Biochemist: How does the starting design, a 79-residue minibinder, sit on its target, a BIG2 domain-containing protein?

Target: MLDSILRRKERIIKTLPAVQNPEARRILAGDMNVSGVFDKAVPEGTPVASATVTITPATAAVGETAAATVAILPSGATNKAGSWVSANPNRASINPTTGEITAKAAGNVRIVWVASDGSGVQADAGFTVTAAE

Starting binder: SQKEKLLLLQFLQTSRIMIEENPEDDIEVYKNSDSIKELTKKLKKSDEVKKILKFIISNPEISPISKKAAKIILKLLNQ

Structure prediction before any mutation:
């Protein structure tokens, strides 16, 4: 029963954009615990429960920069550390520590914050690169 | 170690994010990510992490996307 539920959710996740699919991060965490390999990876203390990403500005021309920031809940989370990820570094790069974004090629790209506390929490926002003028 | 396991979880999450945006098997996209470079450097000498990755790849209970992420990571660590 549980195995078929997990396979069904995995199939649905593959057909949806990752930015709109919080179940994708739960399925990943489940994968890591199924074999017992990461059975103690869950954070001690108060884990990160949710996060919200803001990108300022949300649109920039090739060669310009932007800044990603994250708001983390609960405010009492024990370890608020995380890493910044660009889903396509050829379109926009991001410093994994500071959240500084450099626009590289026109198009849309997801910018994602990933919690380091083992909670599996991630959050994202869209960033738009426009052609240099 | 627990620290290396947490970093591996982060590496797997990061790789899955990039797989969803870049479904082609182009490892150069991953090499251009500063996030991937940082994680690769931190885990490059970890025999424990490589053993875990091989276990993930061979385990029939692990989802295909997590196996793909594990294969990409192992390739990056063996560079």

Structural biologist: Its first helix runs from target M32 and F38 across the strands bearing V85 and V114. Its second covers target P89, while binder S63 and S66 hydrogen-bond to target D31. All structures and binding effects here are computed, not measured.

Biochemist: Do T14F, I17V and N32K undermine what this first template does well?

Structural biologist: No, they improve predicted binding, making this candidate the template. Binder T14 touches only target V85, whereas F14 also covers S83, W84 and V114. Binder V17 and K32 keep their predecessors' partners, so burying the ring plausibly helps, though no replacement is isolated.

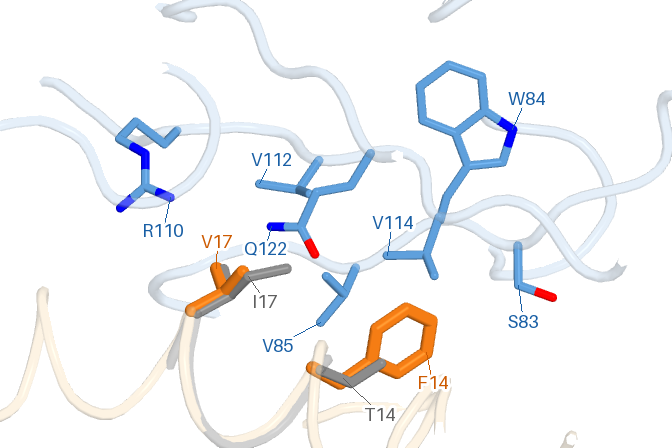
I17V and T14F near target V85, V112 and V114, with old side chains gray, new ones orange and target residues blue. These views use one predicted model apiece and draw its polar contacts as dashes; a bond that most other predictions lack is treated as absent in the text.

Biochemist: Does the F14P, E61L candidate bind less or more avidly?

Structural biologist: Far less avidly, by prediction. No reliable pose emerges, but proline removes the ring and probably disrupts the first helix. Binder loop residue E61 has little contact to lose.

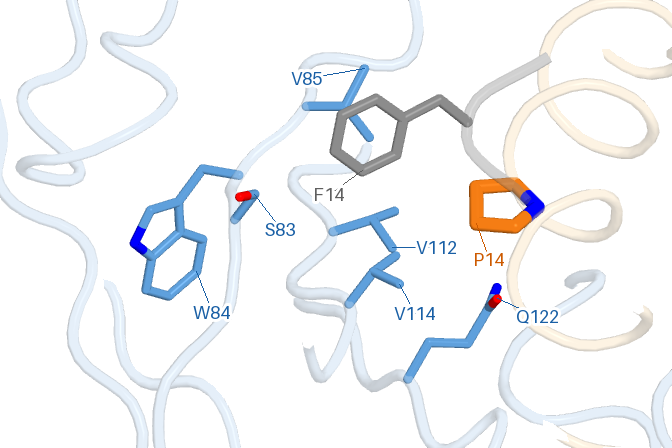
F14P laid onto the template's pose, near target W84, V85 and V114.

Biochemist: What consequence do L6F, Q10F and V17I have?

Structural biologist: Predicted binding becomes much weaker. Binder position 6 leaves target F38, and position 10 loses its hydrogen bond to target S116, which phenylalanine cannot make. Position 17 keeps its partners, making it the least likely cause.

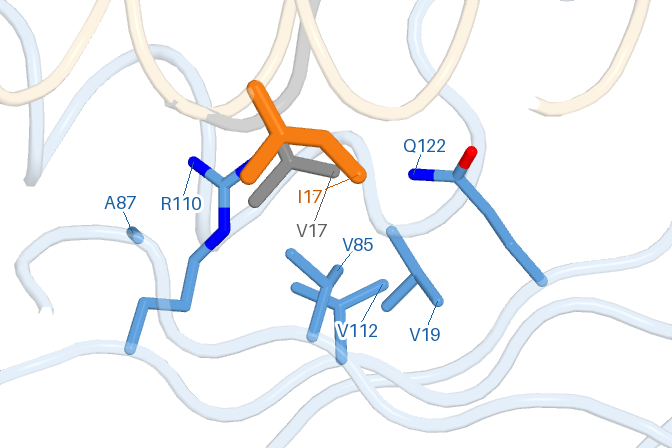
V17I near target A87 and V112.

Biochemist: Do F14Y and S66N undermine the template?

Structural biologist: Yes, modelled binding weakens. The tyrosine hydrogen-bonds to target S83 but leaves W84; the asparagine still bonds to target D31 but no longer rests against it. Polar contacts apparently cannot make up for the lost fit.

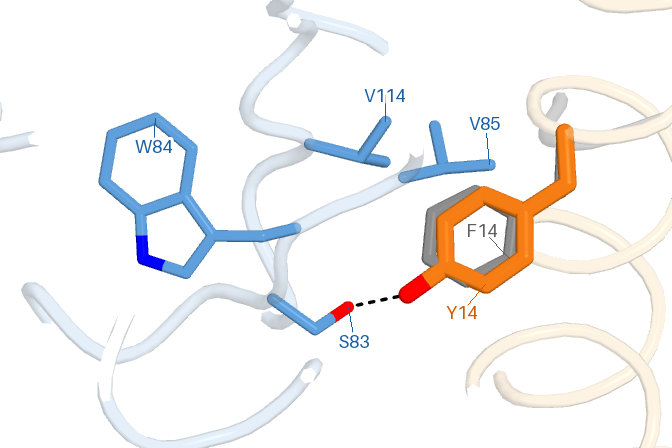
F14Y beside target S83, W84, V85 and V114.

Biochemist: With K5A, L9M and Q10Y, is binding less or more avid?

Structural biologist: Far less avid, as modelled. The binder shifts, and positions 5 and 9 release the hydrophobic patch of target M32, V37 and F38. The tyrosine's hydrogen bonds to the target backbone at A115 and S116 seemingly cannot compensate.

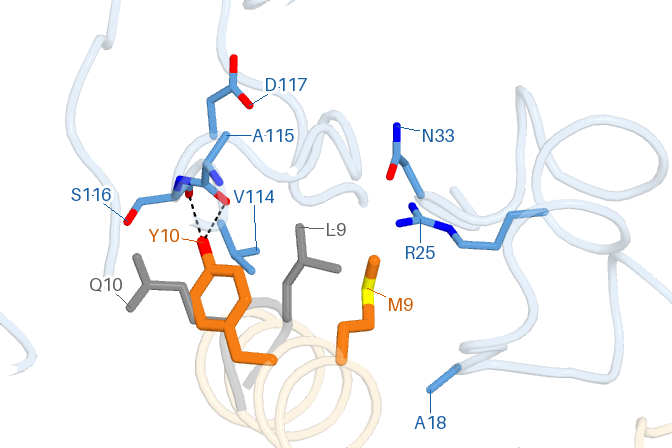
Q10Y and L9M, with target N33, V114, A115 and S116.

Biochemist: What do Q2M, L9F and E38L do to binding?

Structural biologist: It is predicted to stay about the same. The methionine reaches target F38, the phenylalanine adds target L28, A29 and G120, and the leucine meets target P96. This extra contact brings no evident reward, so the template stays.

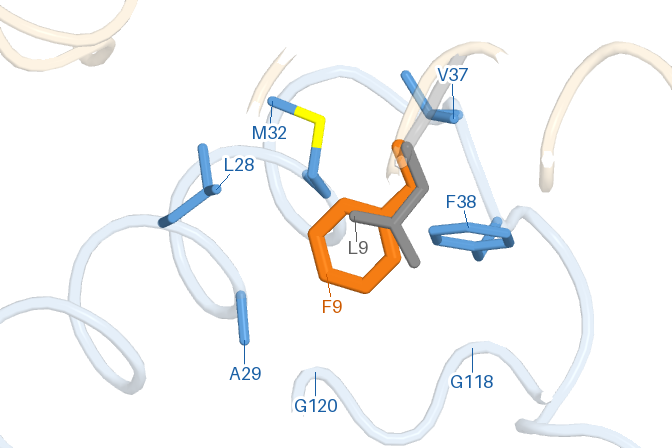
L9F among target L28, M32 and F38.

Biochemist: Do R16K, E20S and I56L undermine anything?

Structural biologist: No, the candidate keeps pace in the predictions. Binder position 16 moves from target L28 to M32, position 20 loses its salt bridge to target R110, and position 56 slips off target S35. Those contacts appear dispensable.

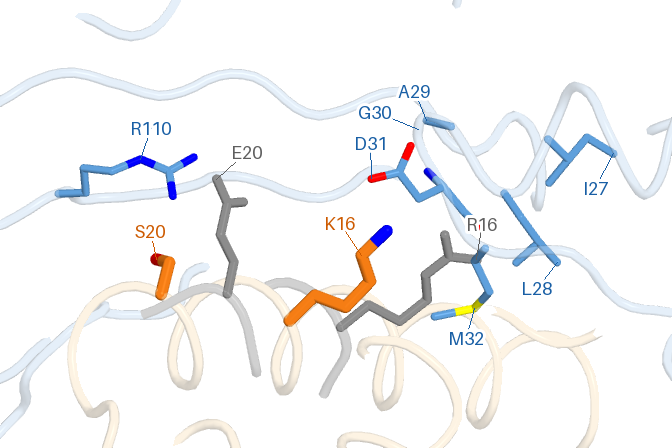
R16K and E20S, with target L28, M32 and R110.

Biochemist: Is the R16M, I65L candidate less or more avid?

Structural biologist: About equally avid, by prediction. Both nonpolar side chains reach A24 on a target helix, but binder L12 leaves target M32 for L28, and other contacts come and go. Gains and losses may cancel.

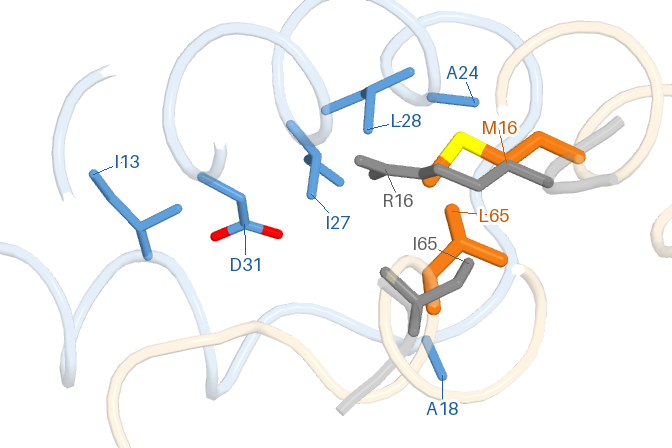
R16M and I65L near target A24 and L28.

Biochemist: What follows from Q13G, F14Q and P64Y?

Structural biologist: Computed binding becomes far weaker. Glycine strips away the side chain lying against target L28 and V114 and bonding to G120's backbone, while binder Q14 retains only target V85. Either loss could outweigh the tyrosine's new contact with target I12.

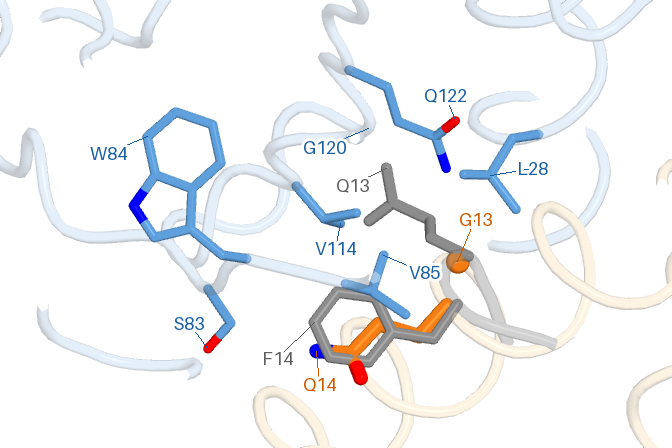
F14Q and Q13G, with target L28, V85, V114 and Q122.

Biochemist: Do Q13E, I62H and S66D undermine the template?

Structural biologist: Yes, predicted binding falls. The pose shifts, binder position 13 loses its hydrogen bonds to target G120 and Q122, and positions 62 and 66 release target D31. Glutamate lacks glutamine's donor group, and the new aspartate probably repels target D31.

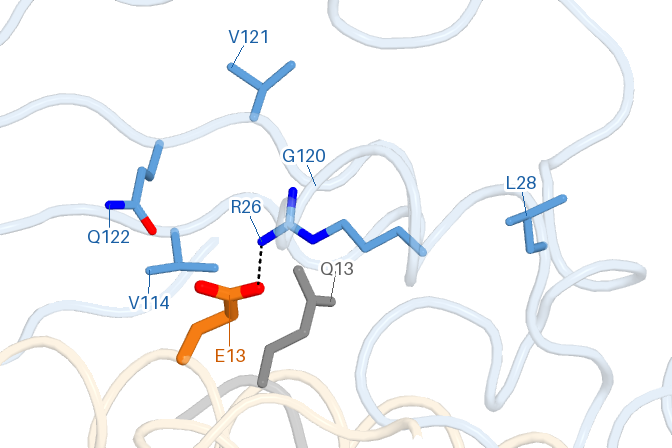
Q13E with target V114, G120 and Q122.

Biochemist: Do R16V and P64F make binding less or more avid?

Structural biologist: Neither, to judge from the predictions. The valine keeps target L28 and adds A24 and R25, while the phenylalanine finds no lasting partner. Binder position 16 again looks tolerant.

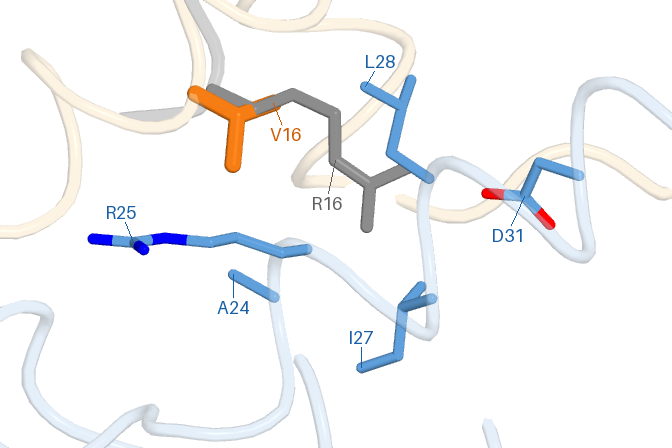
R16V near target A24, R25 and L28.

Biochemist: What consequence do L6N, E21W and I62M have?

Structural biologist: Binding is expected to become much weaker. Binder position 6 gives up target F38, the tryptophan adds target N88, and position 62 trades target V34 for S35. These exchanges do not clearly explain so large a drop.

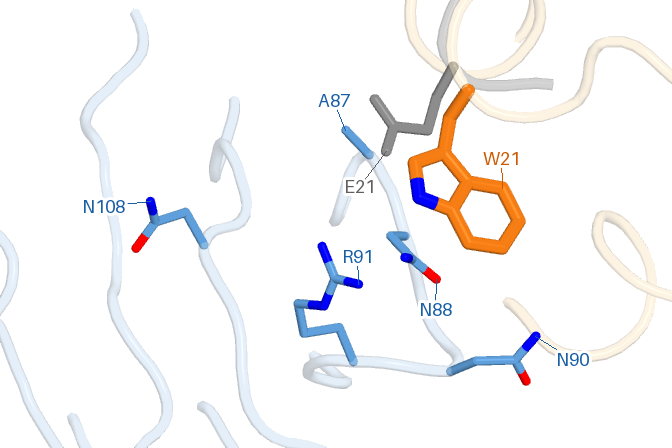
E21W beside target A87 and N88.

Biochemist: Do L6K, R16H and V29I undermine the template's strengths?

Structural biologist: No, they strengthen predicted binding, and all three enter the template. Binder K6 leaves target F38 for D117 and G118, where its positive charge may suit the aspartate. Binder H16 and I29 keep the old partners, while binder Q10 gains hydrogen bonds to the target backbone at V114 and A115. No single replacement can take the credit.

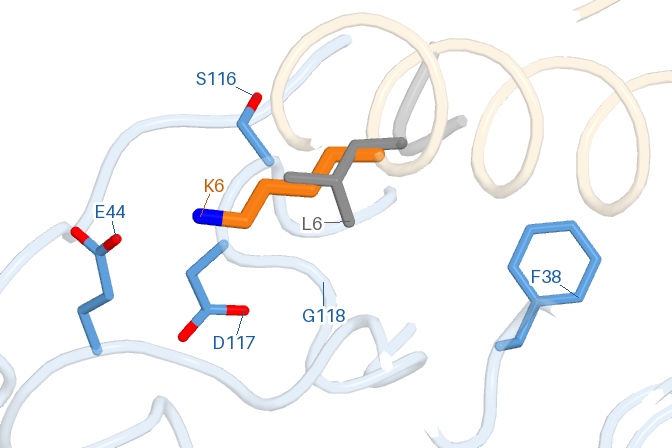
L6K with target F38, D117 and G118.

Biochemist: Does the F55I, P64E candidate bind less or more avidly than this new template?

Structural biologist: About equally avidly, as computed. Binder position 55 lets go of target S35, and position 64 of target K9, suggesting that neither contact carries much weight.

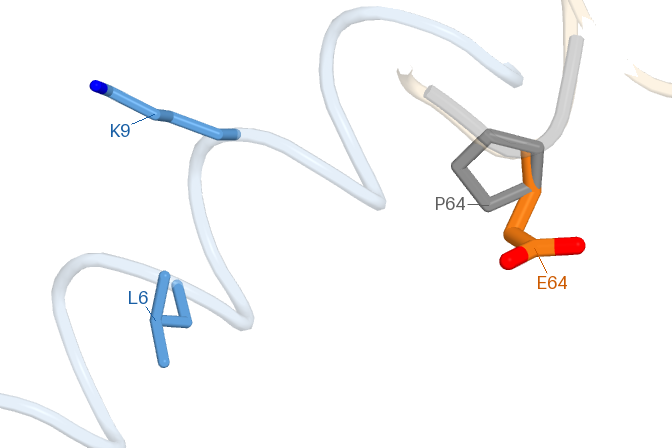
P64E with target L6 and K9.

Biochemist: How do E20Y, I29W and I56L affect binding?

Structural biologist: It is predicted to weaken. The tyrosine trades a salt bridge with target R110 for nonpolar contacts, the tryptophan adds target N88, and the leucine changes little. Losing that bridge is tolerated in the E20S candidate, so added bulk seems likelier to blame, especially as binder N22 loses its bond to target A87's backbone.

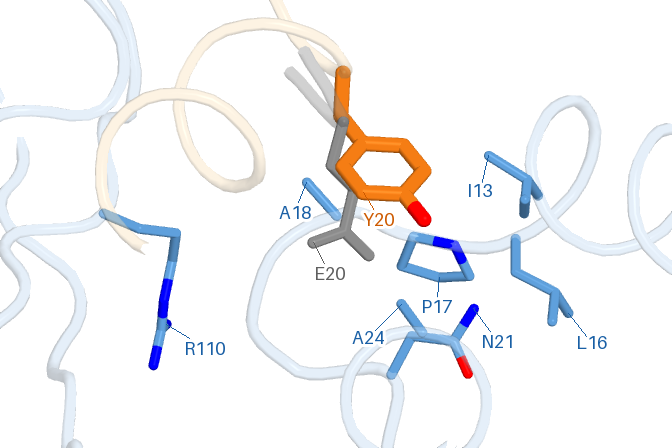
E20Y with target I13, A18, A24 and R110.

Biochemist: Do K5L, F14K and P64E undermine the template?

Structural biologist: Yes, severely, in the predictions. No dependable pose remains to inspect. Since P64E is tolerated alongside F55I, and binder K5 only grazes the target, suspicion falls on putting a charge where the ring covers target V85 and V114.

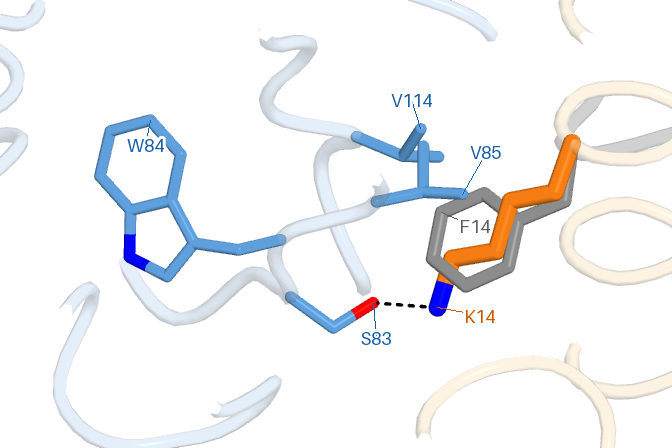
F14K with target S83, W84, V85 and V114.

Biochemist: Is the K5F, M18I candidate less or more avid?

Structural biologist: More avid, by prediction, so both replacements are kept. The phenylalanine settles against target K40 and A41, and binder position 18 moves from target A87 and P89 to V85. Binder K6 also gains a hydrogen bond to target V42's backbone. Either replacement may seat the first helix better.

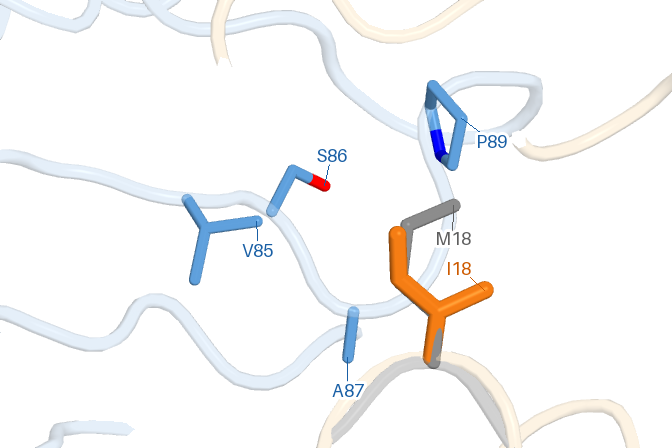
M18I near target V85, A87 and P89.

Biochemist: Which design is best overall?

Structural biologist: That candidate, which carries K5F, L6K, T14F, R16H, I17V, M18I, V29I and N32K and is predicted to bind far better than the start.

Final binder: SQKEFKLLLQFLQFSHVIIEENPEDDIEIYKKSDSIKELTKKLKKSDEVKKILKFIISNPEISPISKKAAKIILKLLNQ

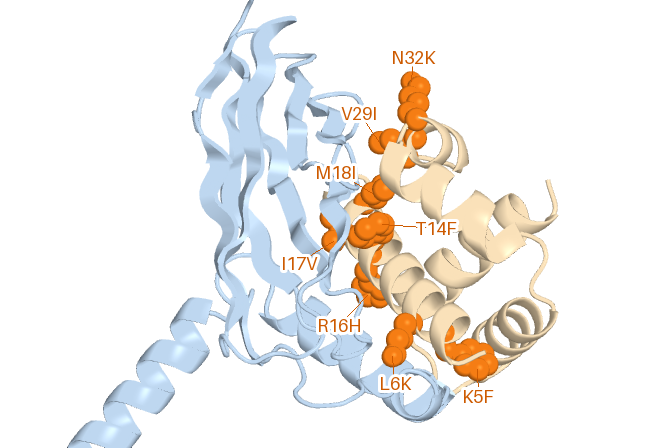
The final complex, with the target pale blue, the binder pale orange and side chains that differ from the start as orange spheres.

Biochemist: So what does this target want from a binder?

Structural biologist: The predictions favor a first helix combining nonpolar cover with well-placed hydrogen bonds. That means phenylalanine at 14 over target V85 and V114, glutamines at 10 and 13 bonding to target S116, G120 and Q122, and leucine or phenylalanine at 9 against target M32 and F38. Serines at 63 and 66 suit target D31. Binder F5, K6, V17 and I18 are favored too, though each arrives alongside other replacements, and position 16 accepts varied side chains.

The predictions disfavor candidates with proline, lysine, glutamine or tyrosine at 14, aromatic rings at 10, glycine or glutamate at 13, or an acid facing target D31. Extra nonpolar contact alone does not reliably improve modelled binding.